A nanobody against the GLD domain of Xenopus AGAP1

The surface this nanobody covers is an exposed beta-strand edge, with a helix alongside, on the GLD domain of Xenopus laevis AGAP1 (Arf-GAP with GTPase, ANK repeat and PH domain-containing protein 1). All structures and outcomes here are computed, and none has experimental confirmation.

Target sequence: RSVPELKVGIVGNLASGKSALVHRYLTGTYVQEESPEGGRFKKEIVVDGQSYLLLIRDEGGPPEAQFAMWVDAVIFVFSLEDEISFQTVYHYYSRLANYRNTSEIPMVLVGTQDAISGSNPRVIDDSRARKLSNDLKRCTYYETCATYGLNVERVFQDVAQKIVATRKKQQLSIG

Starting nanobody: EVQLVESGGGLVQAGGSLRLFCAASGFTDSSYWMAWLRQAPGKRREWVADISSGGITDYADSVKDRFTISRDNAKNTVSLQMNSLKPEDTAIYFCARLRRLGPGVVQFGGGGAAYWGQGTQVTVSS

This is the structural model for those sequences.
């Protein structure tokens, strides 16, 4: 028997921390390795008392047409200590926008802080992260830490809830 | 030792039906997700369908509403009922166990299979 699916795509470069974010959410543990090829994962979840199958696609490169048409929502990930990962979000958003109307897709922006230390300090300040969030249709912004689990559950809870809310709006939009 | 043995493949006319079977052995419990994958000549192995230990199913868009995956946990068997077959369904079909990351959590798609069998050929003629 099947249950409704929630399709979440995760994009960011290899320095973003996206694979660690996904792994922490799925397993409750931290793995430092990033996956160049990404991966596809399923998790059985409940949202508002209803069962769903959460499909997570950790995309190994820039979003292409198949990815863009597959997703119900997208999480953009950059590292707070890595300038190139931050700039890559603008690029990947632009790629997605070539295939989909991004006002129709729930989006979440994540700045990871797994590797911040005295010798590897934060380089993306709050004002720059907020500007990127604004440029991405004022999407919700979270700062996460996969090593501590900070906000990891909240990111995936929020994006799942946004997909469900979008479906409810579509069901009522004619009325 | 984990072993997966597929059967039920053959030659069938377009629009016809086939049922594939998979016998699994060497599993210590039935908590794994099972899947069918397929590989057409010159193409990469693709995910077709999967099923959880609790009976939750999922299908690739190209086979949705035509194929039905089912399992019998007591017998450690998985089957794939294939209806309304098309020439593009021609492939070697593999039974697979998906990589489990935790309770209710699996990796799937091309990188998700932890084990798979030798496969069974399905040929759909026009």
């Amino acid at each position: 028997r099947s249950v409704p699916e929630l399709k979440v795509g995760i994009v960011g470069n290899l320095a973003s921390g996206k694979s660690a974010l996904v792994h922490r959410y799925l397993t409750g543990t931290y793995v430092q390795e990033e996956s160049p090829e990404g991966g596809r994962f399923k998790k059985e979840i409940v949202v508002d008392g209803q069962s769903y199958l959460l499909l997570i696609r950790d995309e190994g490169g820039p979003p292409e047409a198949q990815f863009a048409m597959w997703v119900d929502a997208v999480i953009f990930v950059f590292s707070l200590e890595d300038e190139i990962s931050f700039q890559t979000v603008y690029h990947y958003y632009s790629r997605l926008a070539n295939y989909r109307n991004t006002s129709e897709i729930p989006m979440v922006l994540v700045g990871t802080q797994d590797a911040i230390s005295g010798s590897n300090p934060r380089v993306i300040d709050d004002s720059r992260a907020r500007k990127l969030s604004n440029d991405l249709k004022r999407c919700t912004y979270y700062e996460t830490c996969a090593t501590y689990g900070l906000n990891v559950e909240r990111v995936f809870q929020d994006v799942a809830q946004k997909i469900v809310a979008t479906r409810k709006k579509q069901q009522l939009s004619i009325g | 030792e984990v072993q997966l043995v597929e059967s039920g493949g053959g030659l069938v006319q377009a629009g016809g039906s086939l049922r594939l079977f998979c016998a699994a052995s060497g599993f210590t419990d039935s908590s794994y997700w099972m899947a069918w994958l397929r590989q057409a000549p010159g193409k990469r192995r693709e995910w077709v369908a999967d099923i959880s230990s609790g009976g939750i199913t999922d299908y690739a868009d190209s086979v949705k509403d035509r194929f039905t995956i089912s399992r019998d946990n007591a017998k450690n068997t998985v089957s794939l009922q294939m209806n309304s077959l098309k020439p593009e369904d021609t492939a070697i079909y593999f039974c697979a166990r998906l990589r489990r990351l935790g309770p209710g959590v699996v990796q799937f798609g091309g990188g998700g299979a932890a084990y798979w069998g030798q496969g069974t050929q399905v040929t759909v003629s026009s």

Numbering runs sequentially along each chain, with no antibody scheme. The binder's CDR3 pairs with the target strand, Gly104, Val106 and Phe108 making backbone hydrogen bonds to target Glu44, Lys42 and Arg40, respectively. From CDR2, Asp50 and Asp58 form salt bridges with target Lys42. Each step alters the incumbent, the best design so far.

Step 1 swaps binder Trp33 to Tyr, Ser53 to Pro, Val106 to Thr and Phe108 to Val. With these in place, the modelled binder probably holds the target more loosely. The strand pairing survives, but position 33 in CDR1 loses target Glu44 and Leu53, 106 stops packing against Lys42, and 108 loses Leu55. Position 53 in CDR2 makes no lasting contact either way.

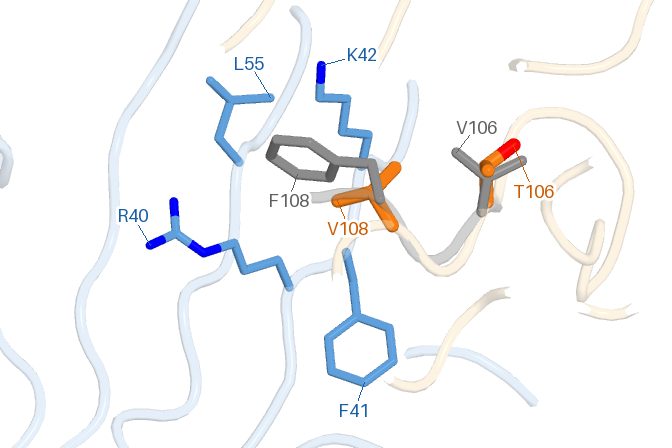
Phe108 to Val and Val106 to Thr beside target Arg40, Phe41, Lys42 and Leu55, with old side chains gray, new ones orange and target residues blue. Dashes in these pictures mark polar contacts in a single prediction; the description keeps to bonds found in a majority of the models.

Step 2 swaps only Phe108 to Leu, and the binder is now predicted to bind far less readily. The ring lies across target Arg40, Phe41, Lys42 and Leu55. Leucine yields no reliable placement of the binder, so perhaps its shape suits this patch poorly.

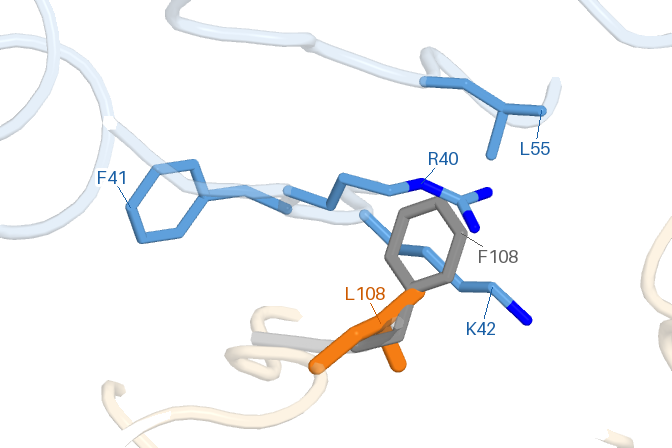
Phe108 to Leu, with target Arg40, Phe41, Lys42 and Leu55.

Step 3 combines Val106 to Tyr, Gln107 to Tyr, Phe108 to Leu and Ala113 to Ile, all in CDR3. Predicted affinity stands far below the incumbent's. The original 106 to 108 stretch rests on the target strand, whereas this variant finds no convincing position. Leu108 could be enough to account for that.

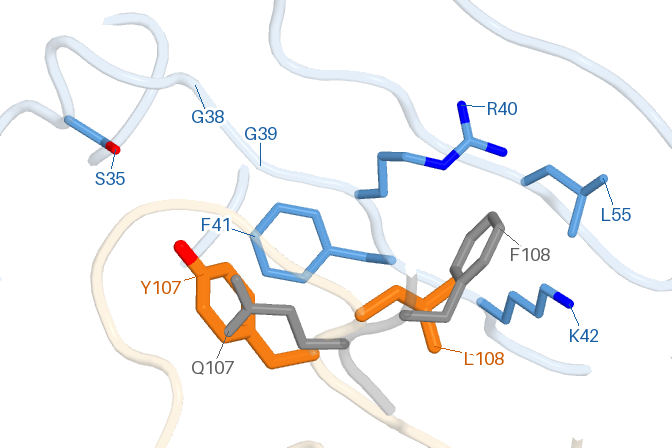
Phe108 to Leu and Gln107 to Tyr, near target Arg40, Phe41 and Lys42.

Step 4 swaps Trp33 to Tyr, Val106 to Thr, Phe108 to Val and Ala114 to Glu. This binder is predicted to outbind the incumbent by a wide margin, and replaces it. As in step 1, packing thins while the strand pairing holds. The two variants differ only at binder positions 53 and 114, so gaining glutamate, avoiding proline or both may matter. Neither position steadily touches the target, and the contacts do not explain the gain.

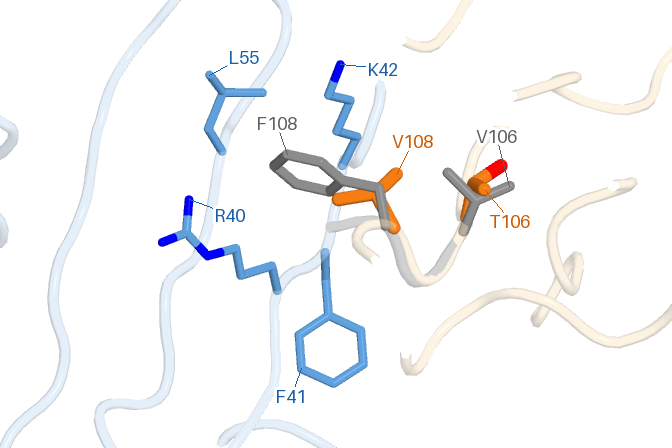
Phe108 to Val and Val106 to Thr, against target Arg40, Phe41, Lys42 and Leu55.

Step 5 swaps Ile56 to Leu, Gly104 to Arg, Thr106 to Met and Gln107 to Glu. The model says they greatly weaken the interface. Arg104 adds a salt bridge to target Glu44, while position 56 trades packing against target Val3 for a graze of Arg1 and Ser2. Positions 106 and 107 keep their contacts. Losing glycine's flexibility may strain the loop, but no swap is isolated.

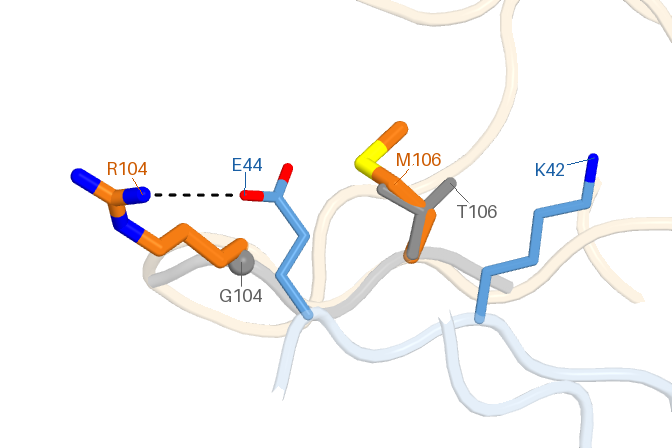
Gly104 to Arg and Thr106 to Met, with target Lys42 and Glu44.

Step 6 swaps Ile56 to Ser in CDR2. Next to the incumbent, this variant is predicted to bind better, and it is carried forward. Serine gives up target Val3 and only brushes Ser2. A small polar group may be more comfortable at this rim of the interface.

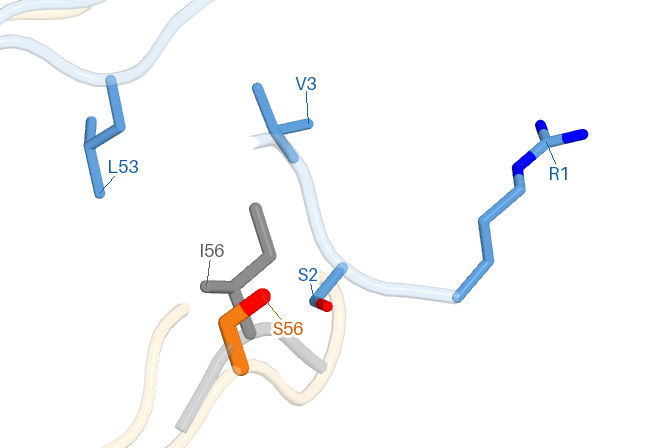
Ile56 to Ser, near target Arg1, Ser2, Val3 and Leu53.

Step 7 swaps Asp29 to Phe in CDR1. Once it is made, the binder is expected to hold more loosely. Neither side chain has a stable target contact, so the effect looks indirect: binder Asp50 loses its salt bridge to target Lys42, although binder Asp61 gains a hydrogen bond to target Gln66.

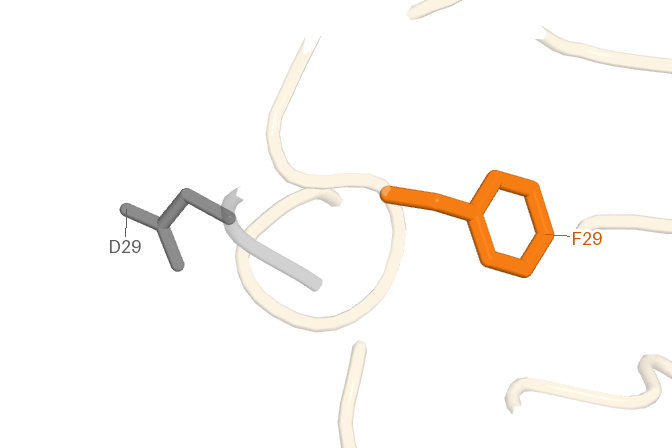
Asp29 to Phe, with the old binder laid onto the new pose and no target residue close enough to draw.

Step 8 brings Thr106 to Trp, Gln107 to Tyr, Val108 to Leu and Ala113 to Val, and the modelled binder now binds far less readily. Trp106 adds packing against target Lys42 and Glu44. However, binder Asp50 and Asp58 both lose their salt bridges to Lys42, with Asp58 turning to target Arg40. The added bulk may disturb the charge pairing around that lysine.

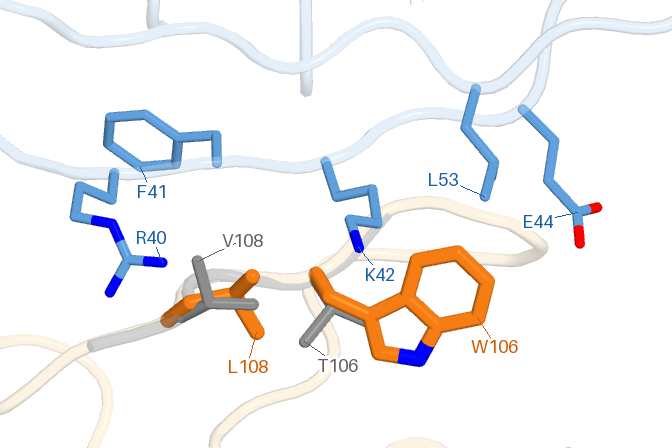
Thr106 to Trp and Val108 to Leu, along target Arg40, Phe41, Lys42 and Glu44.

Step 9 swaps Thr106 to Phe alone. Computed affinity stands far below the incumbent's. Threonine's backbone bonds to target Lys42, but with phenylalanine no dependable complex emerges. A small beta-branched residue favors an extended backbone, which plausibly helps the pairing.

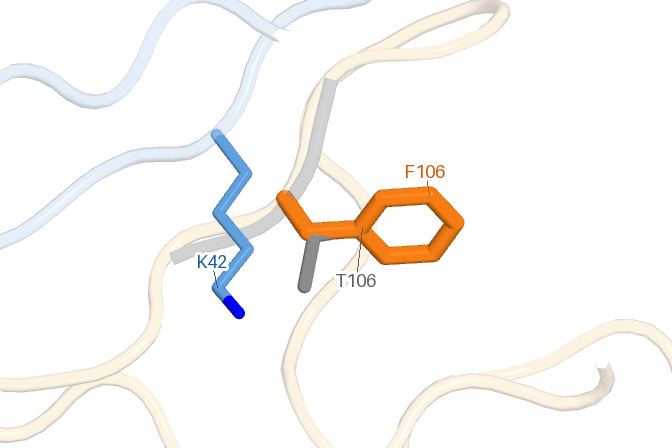
Thr106 to Phe, beside target Lys42.

Step 10 swaps Gln107 to Ile. This binder is predicted to underperform the incumbent badly. Both side chains rest against target Phe41, and contacts even appear elsewhere, including binder Leu101 against target Leu26. The contacts leave this loss unexplained.

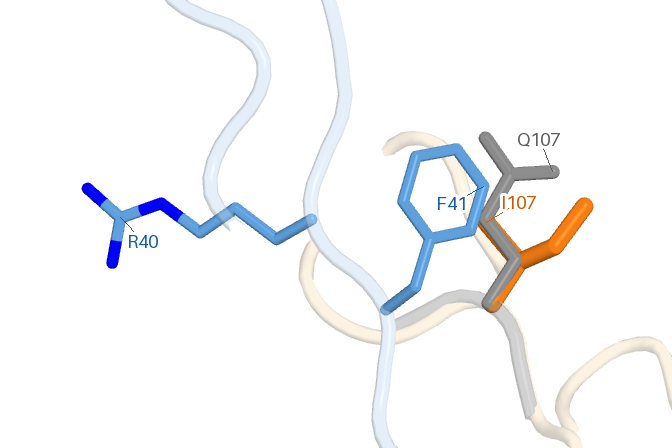
Gln107 to Ile, with target Arg40 and Phe41.

Step 11 swaps Thr106 to Tyr, which the model says weakens the interface. The backbone bond to target Lys42 persists and binder Val108 picks up target Phe41, but the new ring gains no contact of its own. Again, a compact residue seems to suit 106 better.

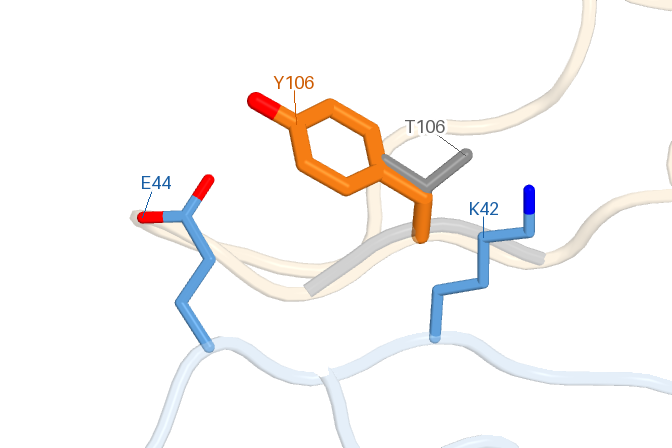
Thr106 to Tyr, near target Lys42 and Glu44.

Step 12 swaps Tyr33 to Gln, Asp50 to Ile, Leu101 to Met and Gly104 to Trp. Next to the incumbent, predicted binding is far worse, with no trustworthy pose. The old residues engage target Lys42, Thr27, Phe41 and Glu44. Isoleucine cannot replace Asp50's salt bridge, though any of the swaps could contribute.

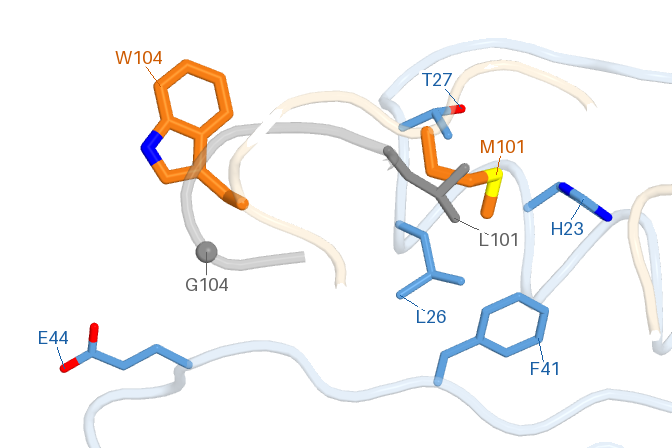
Leu101 to Met and Gly104 to Trp, among target Leu26, Thr27, Phe41 and Glu44.

Step 13 swaps Val108 to Asp. With it in place, the binder is expected to hold far more loosely. Valine leans on target Arg40 and Lys42, whereas the aspartate variant has no well-defined placement. Although those neighbors are positive, position 108 probably meets their hydrocarbon stems, where a carboxylate fits poorly.

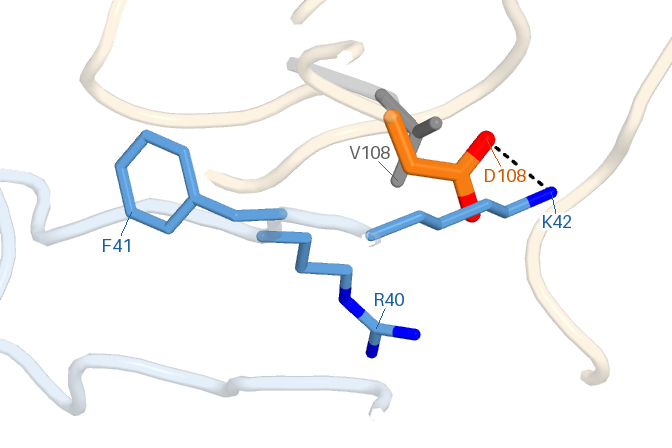
Val108 to Asp, with target Arg40, Phe41 and Lys42.

Step 14 swaps Gly110 to Val in CDR3. The binder is now predicted to bind slightly more readily, and becomes the incumbent. Neither residue keeps contact with the target; valine may stiffen the glycine-rich loop a little.

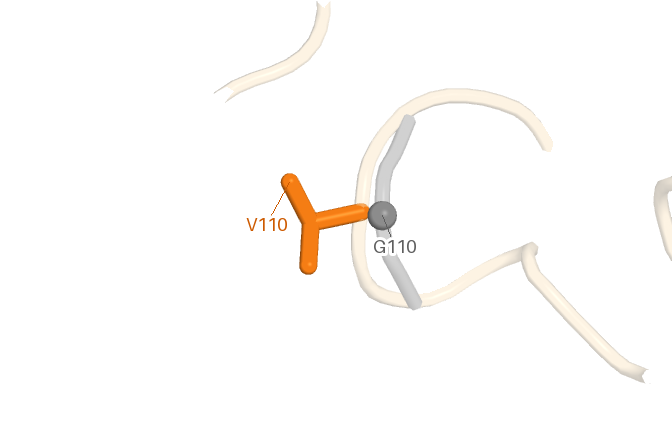
Gly110 to Val, with no target residue near enough to draw.

Step 15 swaps Val108 to Glu. Predicted affinity stands far below the incumbent's. Glutamate keeps valine's contacts and reaches target Phe41, yet forms no salt bridge. As with aspartate, the likely cost is a charge partly buried without a partner.

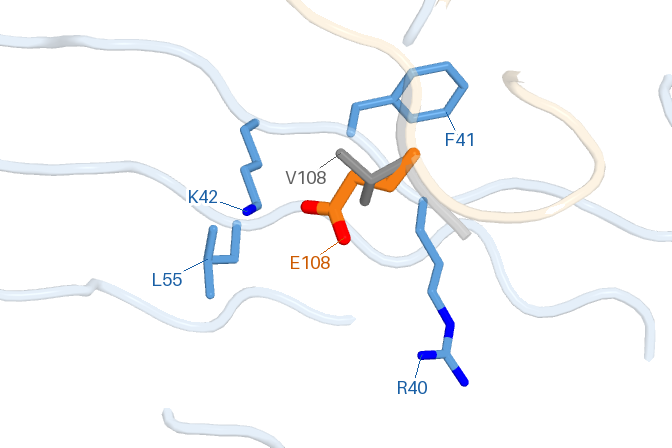
Val108 to Glu, against target Arg40, Phe41, Lys42 and Leu55.

The best design overall comes from step 14 and carries Tyr33, Ser56, Thr106, Val108, Val110 and Glu114. Its interface is confidently modelled, and it is predicted to bind far better than the start.

Final sequence: EVQLVESGGGLVQAGGSLRLFCAASGFTDSSYYMAWLRQAPGKRREWVADISSGGSTDYADSVKDRFTISRDNAKNTVSLQMNSLKPEDTAIYFCARLRRLGPGVTQVGVGGAEYWGQGTQVTVSS

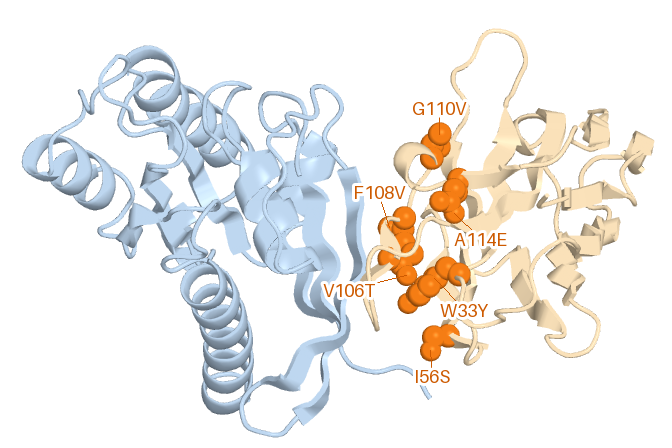
The whole final complex, target pale blue and binder pale orange, with side chains that differ from the start as orange spheres.

The predictions favor a CDR3 whose backbone at 104, 106 and 108 pairs with target Glu44, Lys42 and Arg40. The best version has glycine at 104, compact threonine at 106, glutamine at 107 over target Phe41, and nonpolar valine at 108. Hydrophobic Leu101 and Val105 reach the target helix, while Tyr33 and the acidic Asp50 and Asp58 surround target Lys42. At the margins, serine is favored over isoleucine at 56, and valine slightly over glycine at 110. Tyr33, Thr106, Val108 and Glu114 improve on the start as a set, with their separate shares unknown. The predictions argue against aromatics at 106, isoleucine at 107, leucine or an acid at 108, phenylalanine at 29, and changes that cost the salt bridges to target Lys42.